Antibody replacements against a Verrucomicrobiota S1-like domain-containing protein

Target sequence: MTTTGEILAVLSDRAFTVRLPNGKEVIGHPAKAMNPRKPELVVGVKVALEMTPFDFEKARIADIVTP

Starting antibody Fv: VH: QVQLVQSGAEVKKPGSSVKVSCKASGYTFELQFTNWVRQAPGQGLEWMGWILPELGMVYYNPKFKGRVTITADKSTSTAYMELSSLRSEDTAVYYCARLIDKNRKEYWGQGTTVTVSS VL: DIVMTQSPDSLAVSLGERATINCRSSQSLDDEDFPTNIEWYQQKPGQPPKLLIYKVSKRASGVPDRFSGSGSGTDFTLTISSLQAEDVAVYYCFHQDFDDHTFGGGTKVEIK

Co-folded model of the target and the binder:
């Protein structure tokens, strides 16, 4: 299960500030399957995020969400 | 003080369902993950799933094949785990837990014994 | 799917001696963006589990320093440097990431 977030900043080719639906900001890291699509990860892009209990200040970017 | 208080023991027949409650206090319940873990008599621990109420996110152990439903009521700070189509193998102690927090502390409910007997 | 295999199933150790418990994953858990989360739990009869170690090697609050964790890749270890009477329990490793949430089978520690 994923939640949809918005990229607010590009920190590196592996790290992005992403805003969750509740306004919380997390550090998103692209899943390996996203490697070919990393150039599409720019400010304003909506992404599908995976979360985990052991570190909920980070998320895994699993996909790009199109309108 | 953080506390997780679970509903009382249950005796169930095969084919029925059970719903265990877990009332949280001492923290902002909806902003934290609540995990469910069970333990059959004399056996190890088995993770069942988690819920993150504020984002409406749940994640289930696929080994339960859709028999588990985890929900939460934010207004009462209570998580629920419902296990359907009960079998004798589902006899276990069921725990709710907050496994990770900012202070590196986990908190566990006291456990709920569910006995499935024909 | 990741399998966590714990060894030994049971262990008898003299008071004051070192106890070593191993947990092996079916594939490498290394990741450059997400630090490995291996947790170790202690469970005494009739009680819920108690967290000892998280993120492989970090000791949880209030846990005595005789408990330590180590490992990387596929091999992880819980060490009790000087076994005490109150350390008689079953110990579980637990791996957690985005896709997997898996306990090891447990290791019963007894006094020899």
């Amino acid at each position: 299960m994923t939640t949809t977030g918005e990229i607010l900043a590009v920190l590196s080719d592996r790290a992005f500030t992403v805003r969750l639906p509740n306004g919380k900001e997390v550090i998103g890291h692209p899943a390996k399957a996203m490697n070919p699509r990393k150039p599409e990860l720019v400010v304003g892009v909506k992404v599908a995020l995976e979360m985990t209990p052991f570190d909920f200040e980070k998320a895994r970017i699993a996909d790009i969400v199109t309108p | 003080q953080v506390q997780l208080v679970q509903s009382g023991a249950e005796v169930k027949k095969p084919g029925s369902s059970v719903k265990v409650s877990c009332k949280a206090s001492g923290y902002t319940f909806e902003l934290q993950f609540t995990n469910w873990v069970r333990q059959a008599p004399g056996q190890g621990l088995e993770w069942m799933g988690w819920i993150l109420p504020e984002l409406g996110m749940v994640y289930y152990n696929p080994k339960f094949k859709g028999r588990v439903t985890i929900t939460a009521d934010k207004s009462t700070s209570t998580a629920y785990m419902e296990l359907s189509s009960l079998r004798s193998e589902d006899t276990a102690v069921y725990y709710c837990a907050r496994l990770i927090d900012k202070n590196r502390k986990e908190y566990w409910g006291q456990g709920t014994t569910v006995t499935v007997s024909s | 799917d990741i399998v966590m295999t714990q060894s030994p199933d049971s262990l008898a150790v003299s008071l004051g001696e070192r106890a070593t418990i191993n947990c092996r994953s079916s594939q490498s858990l290394d990741d450059e963006d997400f630090p490995t989360n291996i947790e170790w739990y202690q469970q005494k009869p009739g009680q819920p589990p108690k967290l000892l170690i998280y993120k492989v090697s970090k000791r949880a609050s209030g846990v005595p320093d005789r408990f330590s964790g180590s490992g990387s890749g596929t091999d992880f270890t819980l060490t009790i440097s000087s076994l005490q009477a109150e350390d008689v329990a079953v110990y579980y490793c637990f791996h957690q990431d985005f896709d997997d949430h898996t306990f090891g089978g447990g290791t019963k520690v007894e006094i020899k």

The site centres on the target's Met51–Glu57 loop, flanked by Glu50 and Lys58–Arg60, and includes Met1–Thr3, Arg14, Leu20–Lys24 and His29. Numbering is sequential along each chain; residues labelled heavy-chain or light-chain are the antibody's. All structures and binding effects here are computed, so however plausible, they remain unmeasured predictions.

What happens when the starting design takes heavy-chain p.Lys102Arg (CDR-H3) and light-chain p.Asp33Thr (CDR-L1)?

Result: The modelled interaction gets weaker. Heavy-chain Arg102 gains a salt bridge to target Glu57. Light-chain Thr33, shorter-reaching and uncharged, still touches target His29 but loses the Arg14 salt bridge and Lys58 backbone hydrogen bond. Light-chain Glu32 also leaves target Arg14, so the losses plausibly outweigh the gain.

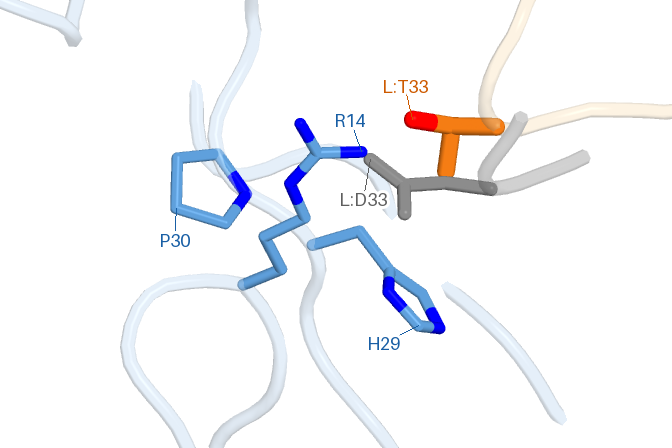
Light-chain p.Asp33Thr near target Arg14 and His29, with the old side chain gray, the new orange and target residues blue. Each close-up shows one of several predicted models, with close polar atoms joined by dashes; the text goes by what most predictions agree on, which may be fewer bonds.

How do heavy-chain p.Ile100Asp and p.Asp101Glu, both in CDR-H3, fare?

Result: The pair is predicted to strengthen binding, and this becomes the working design. Heavy-chain position 100 gives up only marginal contact. Heavy-chain Glu101, one carbon longer than the idle aspartate, packs against target Phe56 and hydrogen-bonds to its backbone. That reach may compensate for the nearby negative charges of target Asp55 and Glu57, though neither replacement is tested alone.

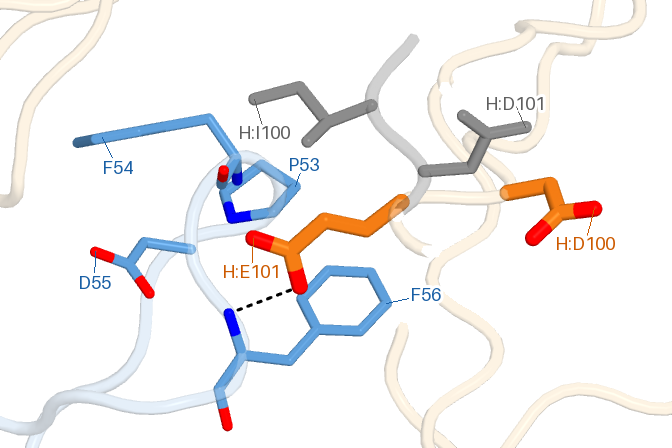
Heavy-chain p.Ile100Asp and p.Asp101Glu beside target Pro53–Phe56.

What about heavy-chain p.Val58Thr (CDR-H2) with light-chain p.Lys58Asn (CDR-L2) and p.Asp100Gly (CDR-L3)?

Result: This design is expected to be a weaker binder. Heavy-chain Val58 rests against target Met1, which the more polar threonine only grazes. Neither light-chain position holds a contact before or after, leaving the cause unclear.

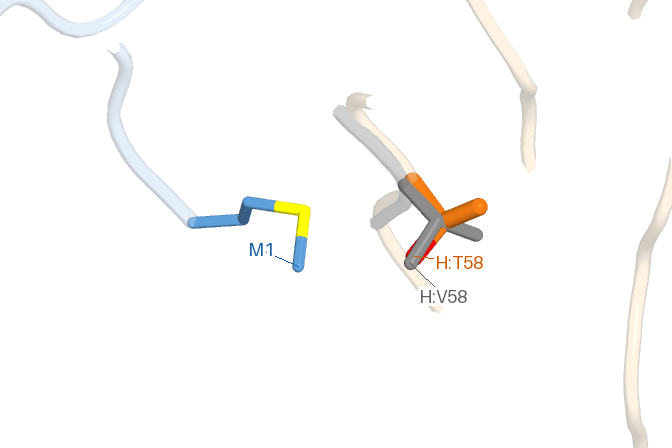
Heavy-chain p.Val58Thr beside target Met1.

What does heavy-chain p.Glu54Gln (CDR-H2) do alongside heavy-chain p.Val58Thr?

Result: By the model, the antibody is less likely to bind. Heavy-chain Glu54 has no lasting contact in the working design, whereas the neutral glutamine packs and hydrogen-bonds with target Asn22. The target Met1 contact fades again. The new bond brings no net benefit.

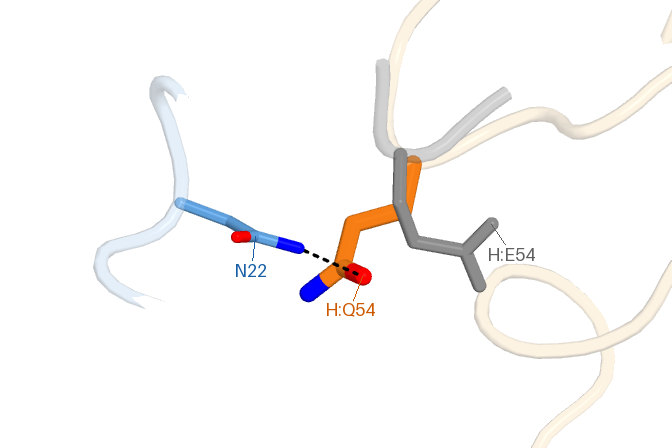
Heavy-chain p.Glu54Gln beside target Asn22.

And light-chain p.His101Tyr (CDR-L3) with heavy-chain p.Val58Thr?

Result: Predicted binding is about unchanged. The longer tyrosine reaches where histidine does not, hydrogen-bonding to target Thr52 and touching Pro53. However, light-chain Gln96 loses target Pro53, heavy-chain Leu99 loses target Phe54, and the Met1 contact thins. Gains and losses may cancel.

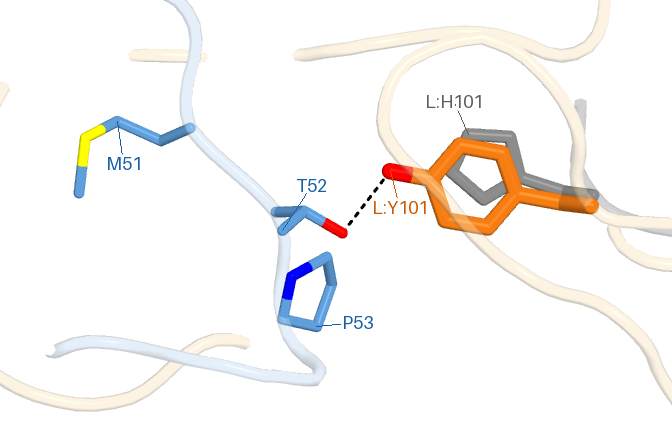
Light-chain p.His101Tyr near target Thr52 and Pro53.

How does heavy-chain p.Arg104Phe (CDR-H3) perform with heavy-chain p.Val58Thr?

Result: These replacements are predicted to weaken binding. Neither arginine nor phenylalanine at heavy-chain 104 engages the target. Target Met1 is held more loosely, while heavy-chain Glu54 gains a hydrogen bond to target Asn22. The contacts offer no clear explanation.

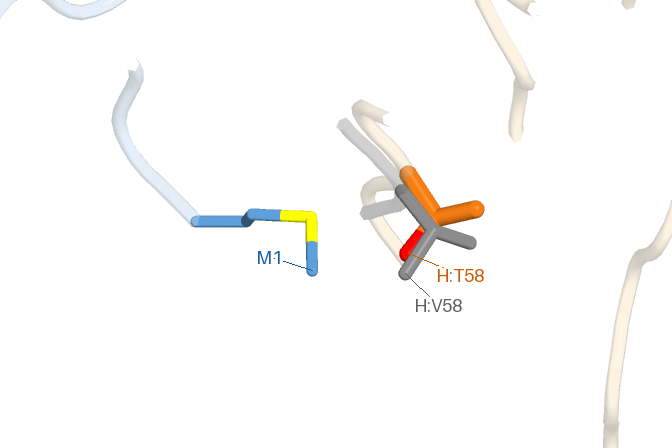
Heavy-chain p.Val58Thr next to target Met1.

What follows from heavy-chain p.Lys102Glu plus p.Val58Thr?

Result: A weaker binder is expected. Heavy-chain Lys102 has no stable contact, but glutamate puts a negative charge near target Glu57, probably causing repulsion. Light-chain Gln96 also leaves target Pro53, and the Met1 packing loosens.

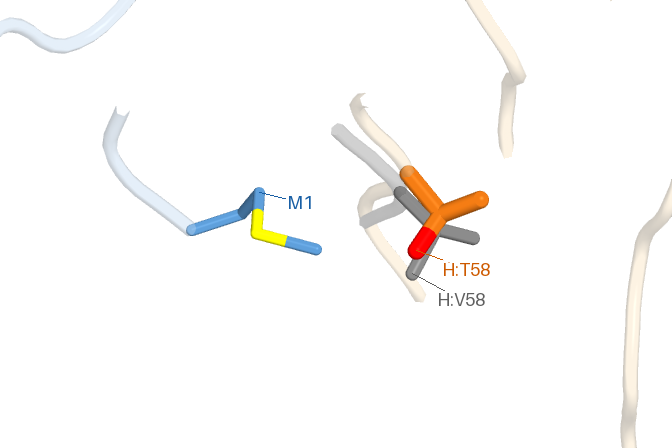
Heavy-chain p.Val58Thr with target Met1.

What if heavy-chain p.Glu30Gly (CDR-H1) and p.Val58Thr join light-chain p.Asp97Ser (CDR-L3)?

Result: The modelled interaction stays much the same. Glycine removes both a salt bridge to target Lys24 and a like-charge approach to Glu57, perhaps an even trade. Light-chain Ser97, like aspartate, only brushes target Thr52 and Phe54. Reduced packing on target Met1 and Phe54 carries no evident net cost.

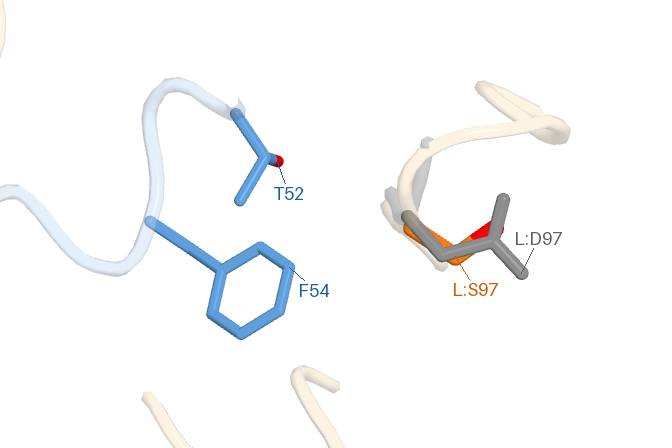
Light-chain p.Asp97Ser near target Thr52 and Phe54.

How about heavy-chain p.Leu55Tyr (CDR-H2) and light-chain p.Gln96Glu (CDR-L3)?

Result: Binding is predicted to weaken. Like leucine, the bulkier tyrosine covers target Leu20–Asn22; it trades Thr3 for Met51 and Phe56 and hydrogen-bonds to Asn22. Light-chain Glu96 keeps target Pro53 but loses Phe54, as does heavy-chain Leu99. A charge may suit this nonpolar patch poorly, although either replacement could be responsible.

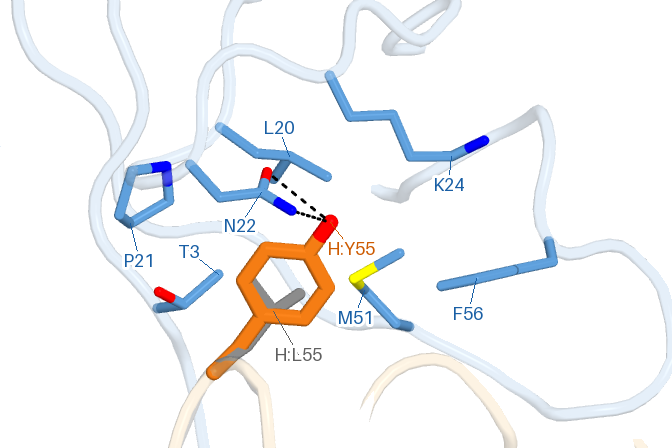
Heavy-chain p.Leu55Tyr among target Leu20–Asn22, Met51 and Phe56.

What comes of heavy-chain p.Val58Tyr with light-chain p.Phe98Gly (CDR-L3)?

Result: The modelled interaction gets much weaker. Tyrosine preserves the packing on target Met1. Light-chain Phe98, however, lies across target Glu50, Met51, Thr52, Ala59 and Arg60, a surface glycine can scarcely reach. Losing that ring is the likely cause, despite new salt bridges from light-chain Asp31 and Asp97 to target Arg60.

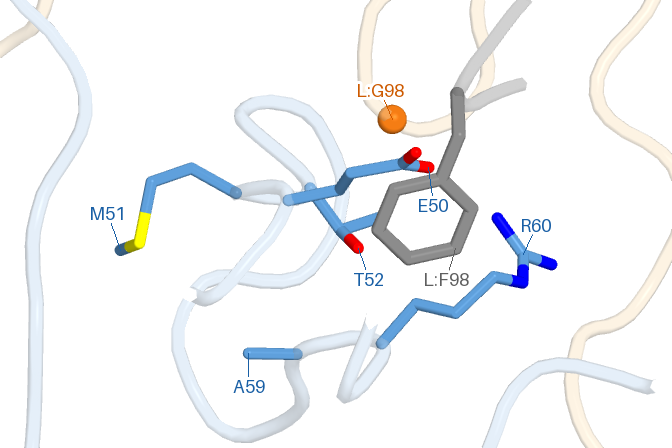
Light-chain p.Phe98Gly facing target Glu50–Thr52, Ala59 and Arg60.

What is the effect of heavy-chain p.Glu101Arg and light-chain p.Phe98Trp?

Result: The model makes this design less likely to bind. Tryptophan keeps phenylalanine's contacts, adding target Phe54 and a hydrogen bond to the Glu50 backbone. Arginine should suit the acidic surroundings, yet loses glutamate's packing and hydrogen bond with target Phe56. Light-chain Asp33 and Phe34 also lose target Lys58 and Ala59, respectively. Either the lost Phe56 hold or crowding by the larger ring could explain this.

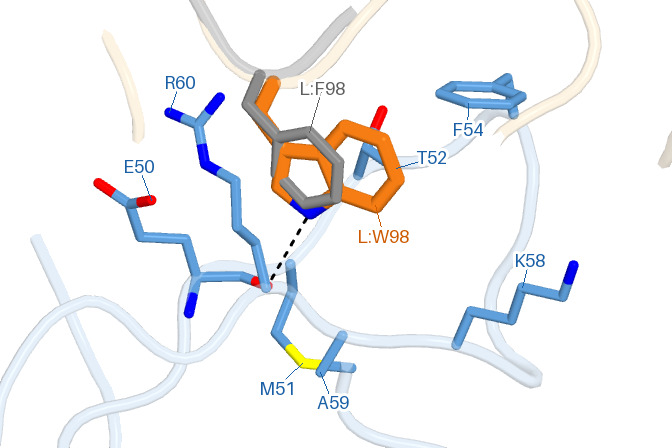
Light-chain p.Phe98Trp against target Glu50–Thr52, Phe54, Ala59 and Arg60.

How do heavy-chain p.Val58Thr and light-chain p.Lys58Asn behave as a pair?

Result: Expected binding hardly changes. Threonine again slips from target Met1, and light-chain position 58 stays out of contact. The earlier, weaker design containing this pair differs only by light-chain p.Asp100Gly, which implicates that glycine, perhaps through loop flexibility. It also suggests that the threonine's partners account for the other declines.

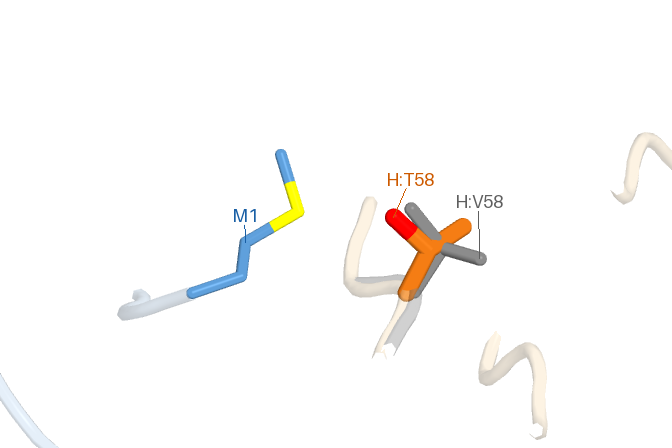
Heavy-chain p.Val58Thr alongside target Met1.

What happens with light-chain p.Pro35Gly and p.Ile38Val (CDR-L1) together with light-chain p.Asp97Asn?

Result: This is expected to be a stronger binder and becomes the working design. Light-chain Asn97 makes a backbone hydrogen bond with target Thr52, which aspartate was only skimming. Glycine gives up proline's faint contact with target Phe54 and Lys58, and light-chain position 38 touches nothing either way. Heavy-chain Leu52 gains target Met51, while heavy-chain Leu99 moves from target Phe54 to Phe56. The smaller residues may let the interface settle differently.

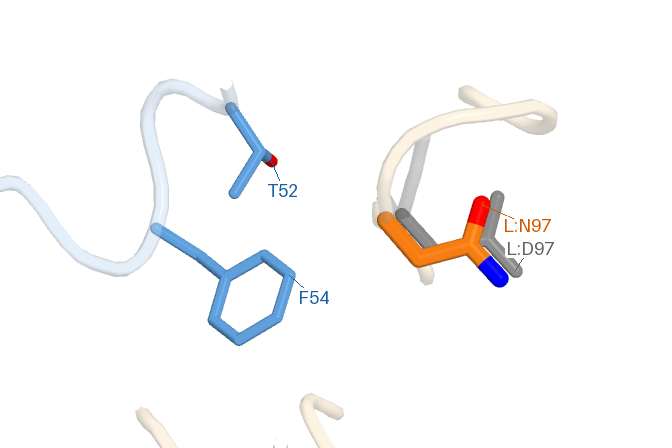
Light-chain p.Asp97Asn beside target Thr52 and Phe54.

What about heavy-chain p.Glu30Gly with the reversal light-chain p.Asn97Asp?

Result: The prediction stays roughly level, and neither replacement is kept. Aspartate retains the backbone hydrogen bond with target Thr52, so that bond does not need asparagine, hinting that the CDR-L1 replacements contribute to the preceding gain. Heavy-chain Gly30 loses the salt bridge to target Lys24, but heavy-chain Glu101 takes it over.

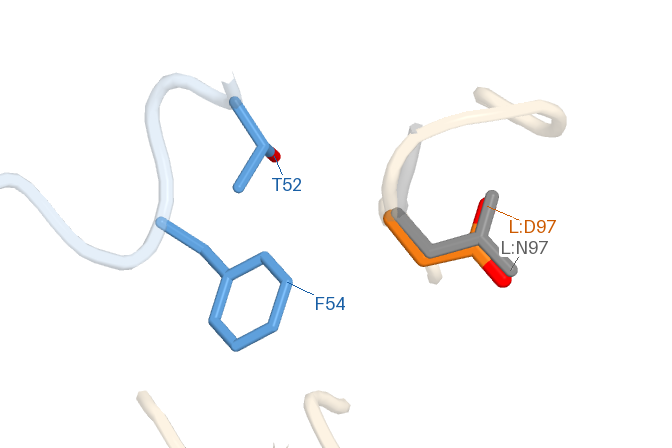
Light-chain p.Asn97Asp near target Thr52 and Phe54.

How do light-chain p.Asp33Tyr and p.Phe34Val, both in CDR-L1, fare?

Result: They are predicted to weaken binding sharply. Tyrosine touches target Arg14 and His29 but loses aspartate's salt bridge and Lys58 backbone hydrogen bond. The smaller valine keeps target Lys58 and adds Phe54, but leaves His29, Ala59 and Arg60. Heavy-chain packing on target Lys24 and Met51 also falls away. Losing charge pairing and aromatic coverage together probably explains the drop.

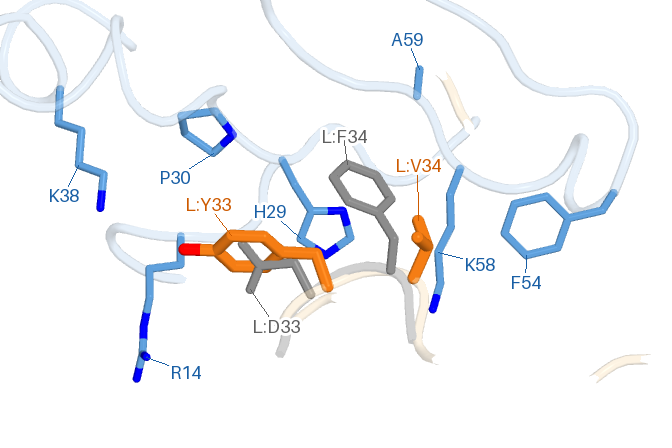
Light-chain p.Asp33Tyr and p.Phe34Val near target Arg14, His29, Phe54, Lys58 and Ala59.

The best design carries heavy-chain p.Ile100Asp and p.Asp101Glu with light-chain p.Pro35Gly, p.Ile38Val and p.Asp97Asn. It is expected to be a much stronger binder than the start, and its modelled interface is confident.

Final sequence: VH: QVQLVQSGAEVKKPGSSVKVSCKASGYTFELQFTNWVRQAPGQGLEWMGWILPELGMVYYNPKFKGRVTITADKSTSTAYMELSSLRSEDTAVYYCARLDEKNRKEYWGQGTTVTVSS VL: DIVMTQSPDSLAVSLGERATINCRSSQSLDDEDFGTNVEWYQQKPGQPPKLLIYKVSKRASGVPDRFSGSGSGTDFTLTISSLQAEDVAVYYCFHQNFDDHTFGGGTKVEIK

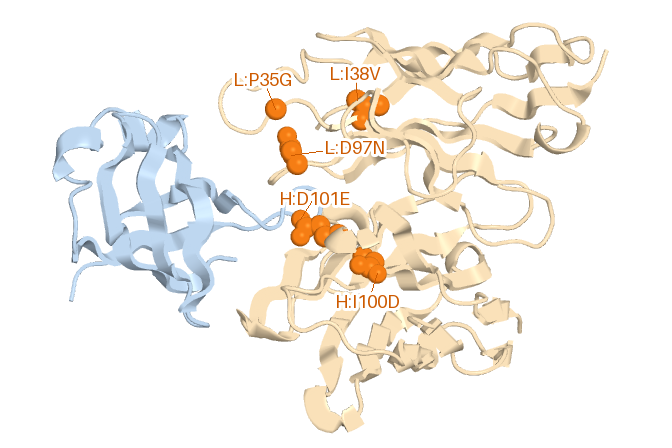
The final complex, with the target pale blue, the antibody pale orange and side chains differing from the start as orange spheres.

For this target, the predictions favor aromatic rings at light-chain 34 and 98, covering target His29, Glu50–Thr52 and Lys58–Arg60, and acidic residues at light-chain 32, 33 and 99, pairing with target Arg14 and Arg60. Heavy-chain Phe33, Trp50, Leu55 and Met57 supply hydrophobic packing, though only Leu55 is varied here. Favored designs have glutamate at heavy-chain 101 reaching target Phe56, neutral glutamine at light-chain 96 and small residues at light-chain 35 and 38. Heavy-chain 30 and 58 and light-chain 97 appear tolerant. Since replacements come in groups, the cautions are inferences: avoid shrinking the light-chain aromatics, neutralizing light-chain Asp33, placing glycine at light-chain 100, or putting an acid at heavy-chain 102 beside target Glu57.